Interviewer: Which surface of the target does the binder cover?

Designer: A mostly helical face of a CARD domain-containing protein from Percomorphaceae, with both hydrophobic and polar side chains. All structures and effects on binding here are model predictions, with no assay behind them.

Interviewer: The target sequence is: MLTLQDRLLLVRTQFISRVSESVLDQLLDNLLERGVVNDEEMQSVRAKIRADKARDLIDTVRRKGTEAKVVLLTFVFLISGH

The starting antibody Fv is: VH: QVQLQQSGPGLVKPSGTLSLTCAVSGASISKLYFWSWVRQSPGRGLEWIGGILGGIIKHYSPSLKSRVTMSVDQPKNQFSLHLTSVTAADTAVYYCARLIAIFDYWGQGTLVTVSS VL: DIQLTQSPSSLSVSVGDRVTITCRASQAEFSLYAWYQQKPGKAPKLLLYADSVLPSGVPSRFSGSGSGTDFTLTISSLQPEDFATYYCQHYHGQIFFGGGTKVEIK

In silico complex, binder last:
């Protein structure tokens, strides 16, 4: 069974290419509301444009705890059909 | 505090359309969650029907996709399920529920009986 | 479609017993498991997610484990409030639920 970090790596390119800016902002808000990331960690992510924002968000989540990873993976699994 | 309140008729005739609505309070349905429907019957247990991500993107169970429509009423902060061509096999308790990582909030459930 | 086979379908047990419920998927690729508890007349309640993570407020007597296609929910010492039906859930392009395990008083 692949680790959550490995699963995030496998879906990374699809996530970066497909997710809209408004969805990214809402994902960030959801992660912040759940307390699994904080504003300091996400400050530079908020300032970036869509593709760079998506890349920075998923790469930050790959370094965070289980709940952050599960939120992002669940989103990707449901919308991407993985 | 988020609450999901269901409404809709509990009796539907065969070949008719099952229609249910879920009213959301304590959160906006435009927030990035799958606003989902799940049903439960003695013969099949729990079955995910589908959901609407952020009030915009629809994702339906492949086995039900041809008969399912889901919609959003943004002003009323509500989302709805329509299931067409129903048979007795569609008799179940229908739940609305919110998903992003897990189903953290559920509606109260609506028993829908398909009978003539 | 992926199938989830949950076993046993029912258990007759006593307070204090160790309870183990198994969920088996026909395919394990890109999957996450969750477990729900349901009491009569109520919606399911989350017990575990991401295979073994225990949410705040869920008692530590509940645990999850597994690898590959086999995942288990364990109740280390059953309490009176634990008599319920338990469902596993699997994510794989869509959401699948197991058939349920009814845990009843002996």

Numbering runs sequentially along each chain. Binder residues carry VH or VL, and the rest are the target's.

The first mutant has K to H at position 31 and F to T at position 34 of VH. The start has no reliable pose, so their contacts are unknown. Gain, loss or neutral?

Designer: A predicted loss, so the start stays. The mutant cannot be placed reliably either, leaving no contacts to explain it.

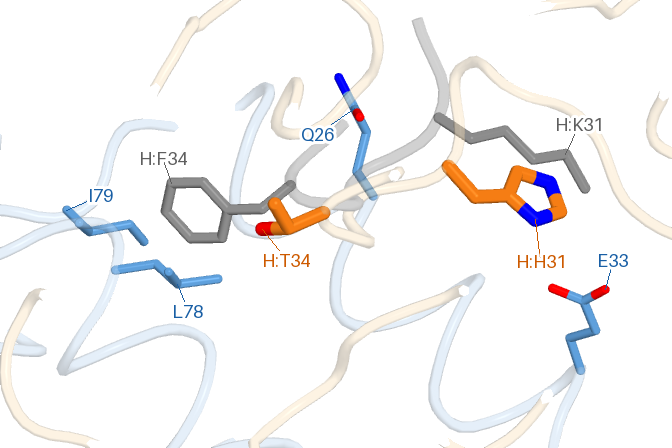
VH K31H and F34T near Q26, E33, L78 and I79, with old side chains gray, new ones orange and target residues blue. The close-ups each come from a single predicted structure, whose polar contacts are dashed; the text follows the consensus of the predictions, so the two can differ.

Interviewer: Any binding benefit from S to G at position 31 of VL, whose contacts are also unknown?

Designer: Yes, a predicted benefit, and this becomes the best design so far. A credible pose appears, with the VL G31 backbone hydrogen-bonding to R7. Glycine's flexibility may help the loop reach it.

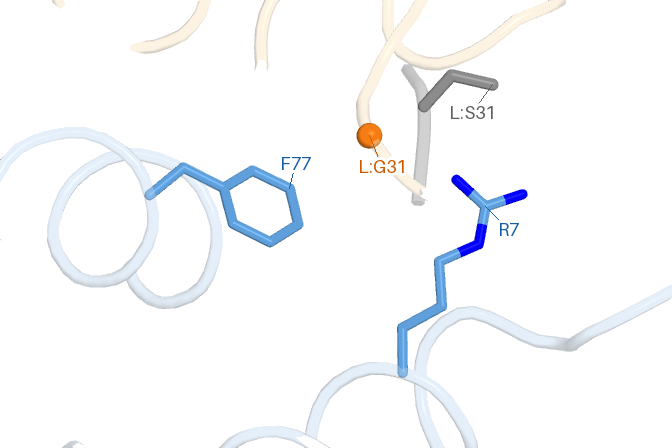
VL S31G with R7 and F77.

Interviewer: VH K31 now rests against E33 and forms a salt bridge with it. Does K to N at position 31 improve binding, or is it a liability?

Designer: Neither; it's predicted to be neutral, and lysine stays. Asparagine only grazes E33, while small contacts shift elsewhere. The salt bridge seems dispensable, as exposed ones often are.

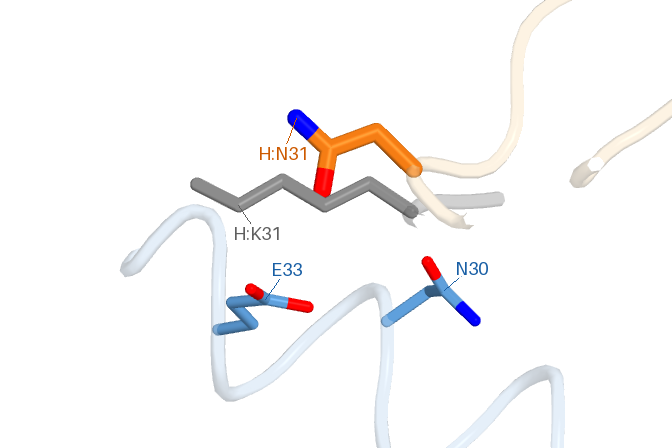
VH K31N with N30 and E33, the old binder laid onto the new pose.

Interviewer: Take L to F at position 32 of VH with Y to E at position 91 of VL. The leucine contacts Q26, L27 and F75, and its backbone bonds to N30. The tyrosine lies against T74 and F77, hydrogen-bonding to T74. Is binding impaired?

Designer: No, predicted binding is about the same, and neither is kept. Phenylalanine extends the packing to V23 and N30, while glutamate hardly reaches T74 or F77, and the VL G31 bond to R7 goes. Gains and losses may cancel.

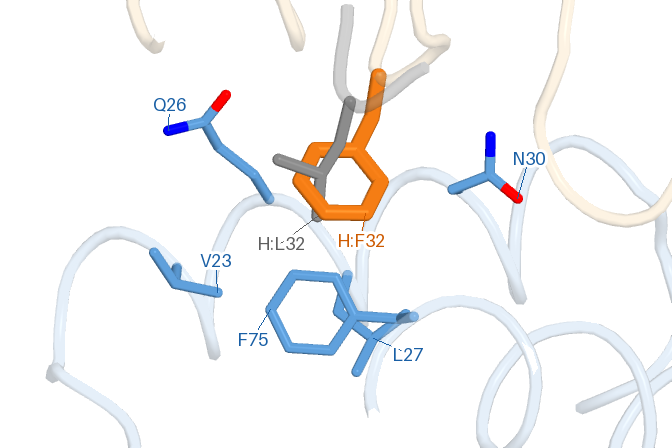
VH L32F with V23, Q26, L27, N30 and F75.

Interviewer: How would you label K to H at position 31 with A to W at position 101, both in VH? The lysine pairs with E33, and the alanine just brushes V70 and T74.

Designer: A large predicted loss, with no dependable pose. Since asparagine is tolerated at VH 31, I suspect tryptophan crowds the helix, but the pair doesn't isolate that.

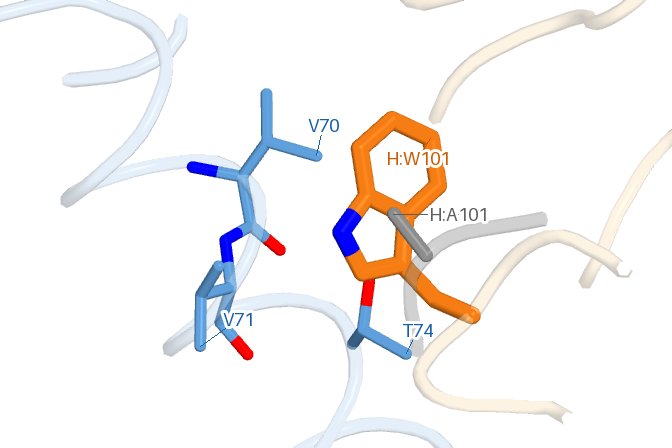
VH A101W with V70, V71 and T74, the mutant laid onto the earlier design's pose.

Interviewer: VH I100 sits against R34, V71 and F75, and VL D51 forms a salt bridge with R7. Any benefit from I to T at position 100 of VH with D to Y at position 51 of VL?

Designer: None. It's a predicted liability, and the pose becomes uncertain. Threonine offers less hydrophobic surface and tyrosine lacks the negative charge, so either could be responsible.

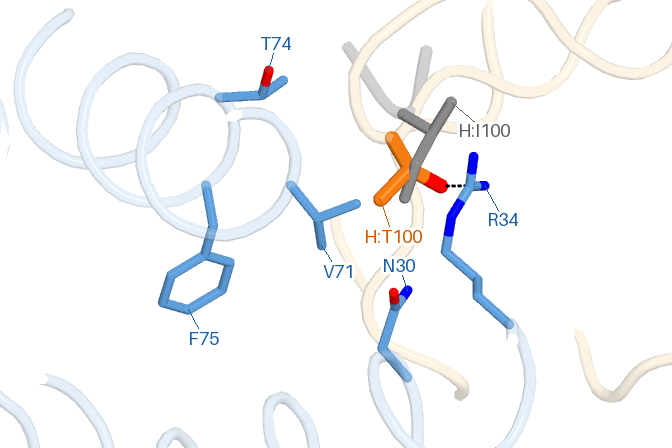
VH I100T with N30, R34, V71, T74 and F75.

Interviewer: What about G to L at position 54 of VH with F to Y at position 30 of VL? The glycine has no lasting contact, and the phenylalanine touches L2, L10, V11 and F77. Improvement or liability?

Designer: Predicted binding improves, and both carry forward. Leucine reaches Q26, tyrosine lies against L2, R7 and L10, and the VH A101 backbone bonds to T74. The added contacts may help, though I can't divide the credit.

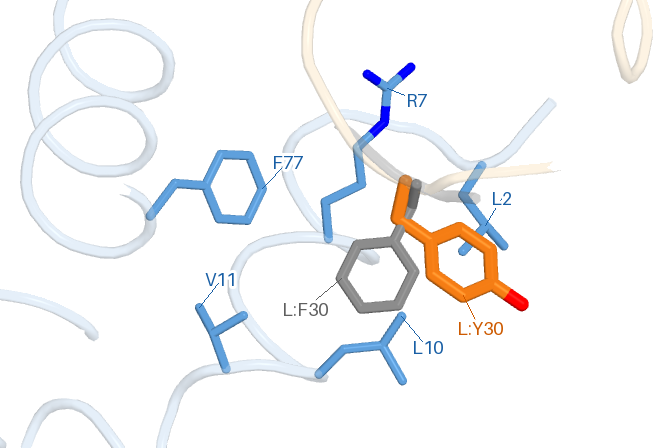
VL F30Y with L2, R7, L10, V11 and F77.

Interviewer: VL L32 nestles against L73 and F77. Does L to N at position 32 impair binding?

Designer: Yes, severely in the prediction, so leucine stays. No trustworthy pose remains. Asparagine is similar in size, which suggests that this hydrophobic patch tolerates a polar amide poorly.

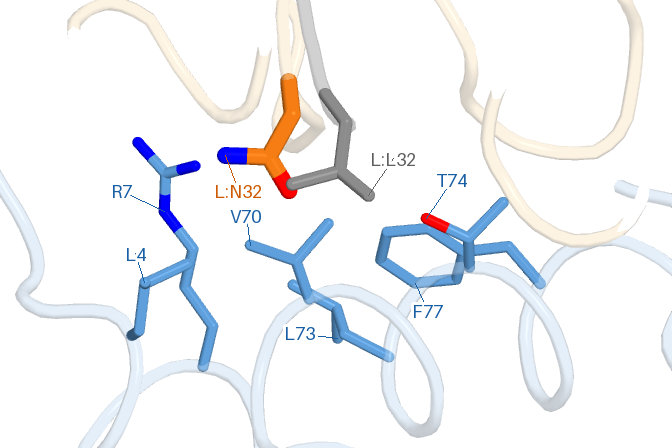
VL L32N with L4, R7, V70, L73, T74 and F77.

Interviewer: In VL, take Y to M at position 30 and H to M at position 92. The tyrosine covers L2, R7 and L10, and the histidine meets F77. Gain, loss or neutral?

Designer: Neutral in the model, and neither is adopted. VL M30 keeps only L10, while VL M92 still meets F77. Apparently neither ring is essential.

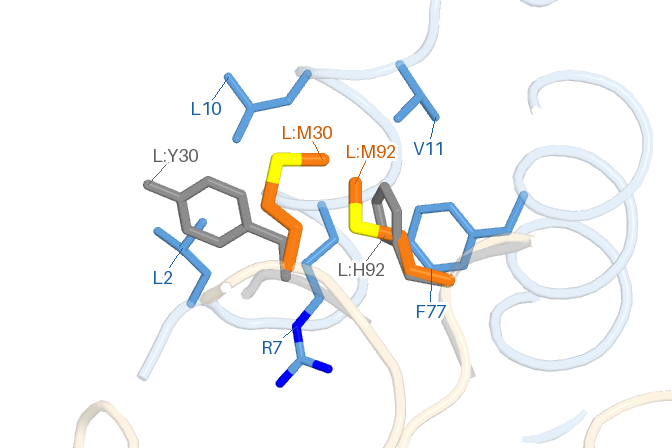
VL Y30M and H92M with L2, R7, L10, V11 and F77.

Interviewer: Any benefit from H to N at position 59 of VH with Y to L at position 91 of VL? The histidine touches L78 and H82. The tyrosine contacts T74 and F77 and bonds to the T74 backbone.

Designer: Yes, a predicted benefit, and both join the best design so far. Asparagine hydrogen-bonds to the L78 backbone, leucine fits against T74 and L78, and VL G93 gains a backbone bond with F77. Together they may seat the loops better around the helix end.

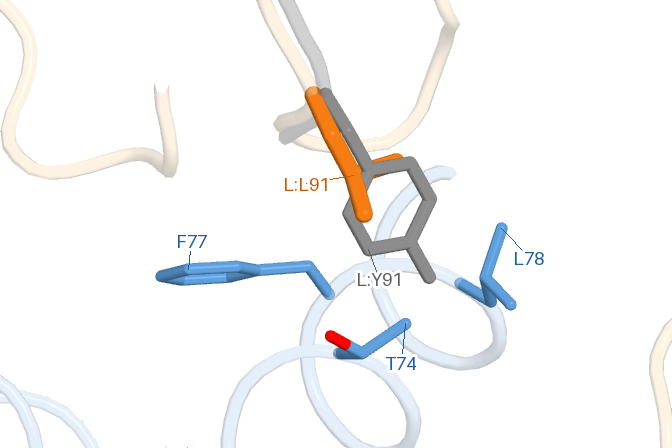
VL Y91L with T74, F77 and L78.

Interviewer: VH F34 touches L78, and VL Y30 now contacts R7, L10, V11 and F77. Does F to W at position 34 of VH, with Y to I at position 30 of VL, help or hurt?

Designer: It's predicted to help, and both are kept. Tryptophan spans L78 and I79, while isoleucine retains R7, L10 and F77. The larger ring plausibly covers more hydrophobic surface, though its share isn't isolated.

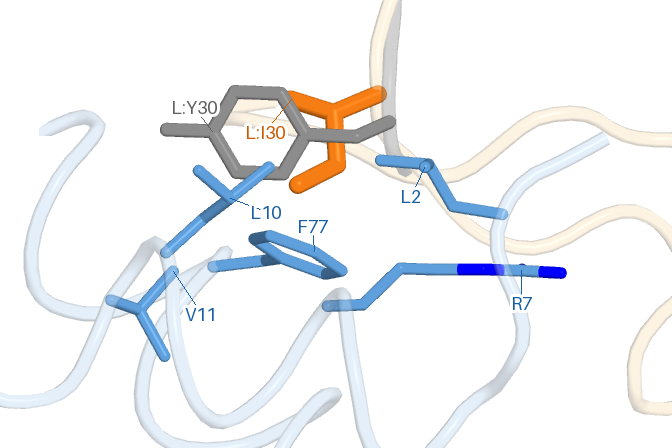
VL Y30I with L2, R7, L10, V11 and F77.

Interviewer: In VH, L53 leans on F75 and N59 bonds to the L78 backbone. Do L to G at position 53 and N to T at position 59 impair binding?

Designer: Yes, predicted binding falls sharply, so both are dropped. Glycine makes no stable contact, and threonine turns to H82, touching and hydrogen-bonding to it. That probably fails to repay the lost packing and backbone bond.

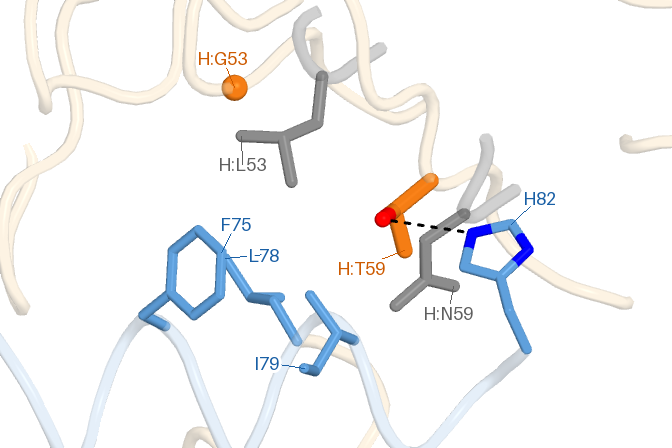
VH N59T and L53G with F75, L78, I79 and H82.

Interviewer: How would you label G to R at position 93 of VL, where glycine has that backbone bond with F77?

Designer: A predicted gain, and it carries forward. Arginine lies along S80 and G81, while the VH K58 backbone bonds to H82 and VH N59 reaches G81. With no salt bridge appearing, the benefit likely comes from covering the target's tail.

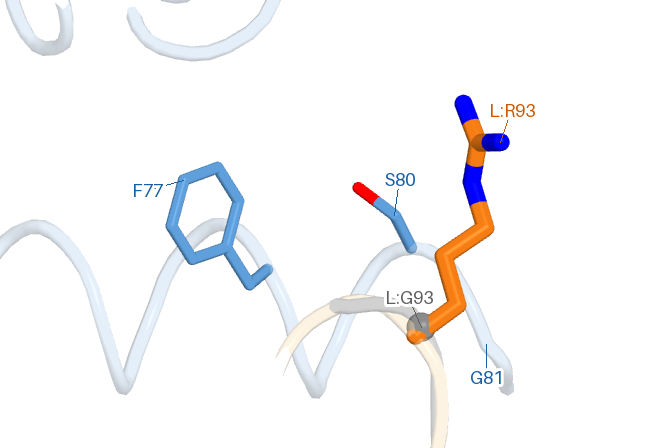
VL G93R with F77, S80 and G81.

Interviewer: Any benefit from A to G at position 101 of VH with V to W at position 53 of VL? The alanine rests on V70, the valine on T66.

Designer: None. The model makes it a liability. Tryptophan still just contacts T66, glycine scarcely meets V70 or T74, and VH I100 loses its backbone bond to T74. Removing the methyl group may loosen that loop.

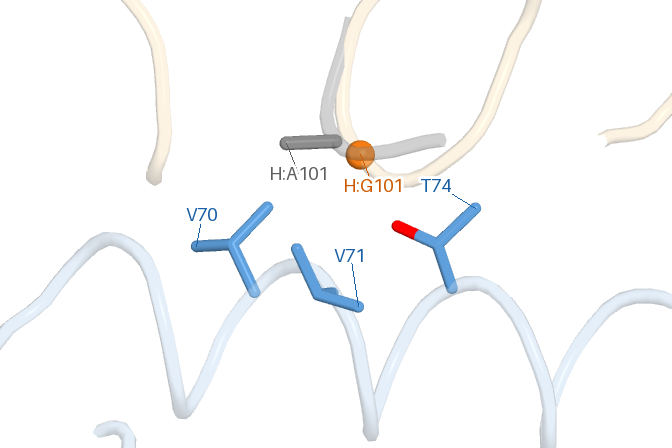
VH A101G with V70, V71 and T74.

Interviewer: Consider L to A at position 32 of VH with G to P at position 31 of VL. The leucine contacts Q26, L27 and F75, and their backbones bond to N30 and R7 respectively. Improvement or liability?

Designer: A predicted liability. Both bonds survive, but alanine gives up L27 and F75, and VL I30 leaves L10 and F77. Lost hydrophobic packing on both chains is the likely cost.

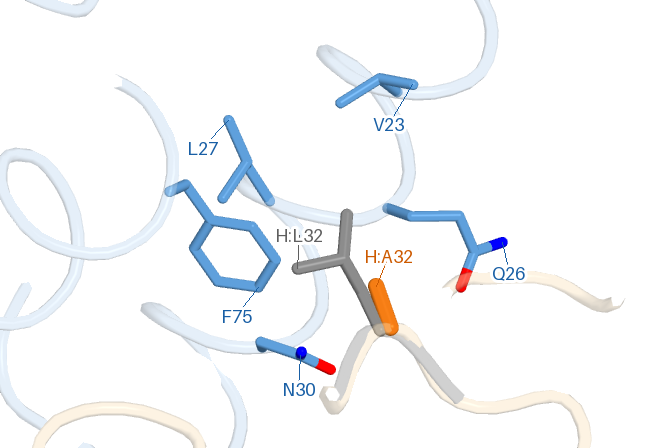
VH L32A with V23, Q26, L27, N30 and F75.

Interviewer: Do I to D at position 100 of VH and E to I at position 29 of VL impair binding? The isoleucine touches N30 and V71, its backbone bonding to T74. The glutamate has no consistent partner.

Designer: Yes, predicted binding is impaired. Aspartate forms a salt bridge with R34 but abandons V71 and T74, and VL I29 finds no regular partner either. The charge pair seems a poor trade for that fit.

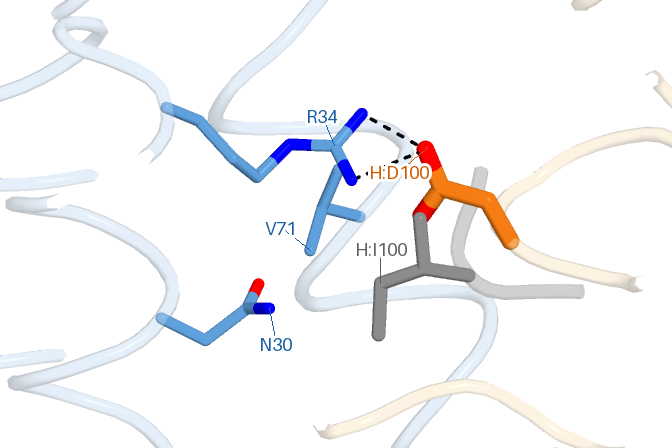
VH I100D with N30, R34 and V71.

Interviewer: Which design is best overall?

Designer: The one carrying VH F34W, G54L and H59N with VL F30I, S31G, Y91L and G93R. It has a confident modelled interface and is predicted to bind far better than the start.

Its sequence is: VH: QVQLQQSGPGLVKPSGTLSLTCAVSGASISKLYWWSWVRQSPGRGLEWIGGILLGIIKNYSPSLKSRVTMSVDQPKNQFSLHLTSVTAADTAVYYCARLIAIFDYWGQGTLVTVSS VL: DIQLTQSPSSLSVSVGDRVTITCRASQAEIGLYAWYQQKPGKAPKLLLYADSVLPSGVPSRFSGSGSGTDFTLTISSLQPEDFATYYCQHLHRQIFFGGGTKVEIK

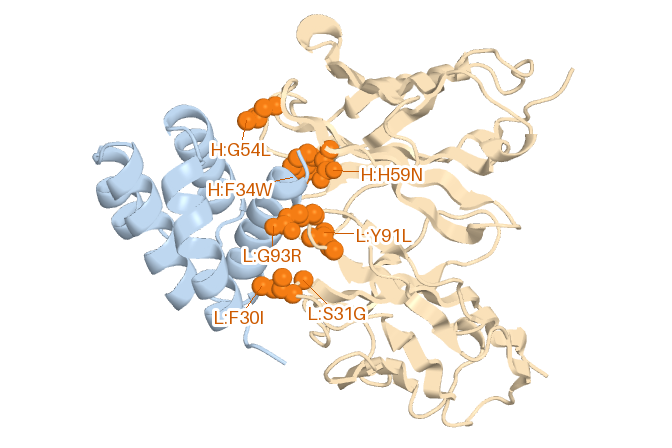
The whole final complex, target pale blue and binder pale orange, with side chains that differ from the start as orange spheres.

Interviewer: So what does this target want from a binder?

Designer: The predictions favor hydrophobic coverage of the helix from V70 to I79. The clearest case is VL L32 against L73 and F77. It is flanked by VL I30 and L91, with VH L32 and L53 on F75, VH W34 on L78 and I79, and VH I100 on V71. A small alanine appears to suit VH 101.

Around that core, they favor glycine at VL 31 and arginine at VL 93, each supported by a single replacement. VL D51 pairing with R7 and VH N59 bonding to the L78 backbone also look useful, while the E33 salt bridge seems optional.

They disfavor a polar amide at VL 32. On the weaker evidence of paired replacements, they also disfavor polar residues at VH 100, shrinking VH 32 or 53, and either glycine or tryptophan at VH 101.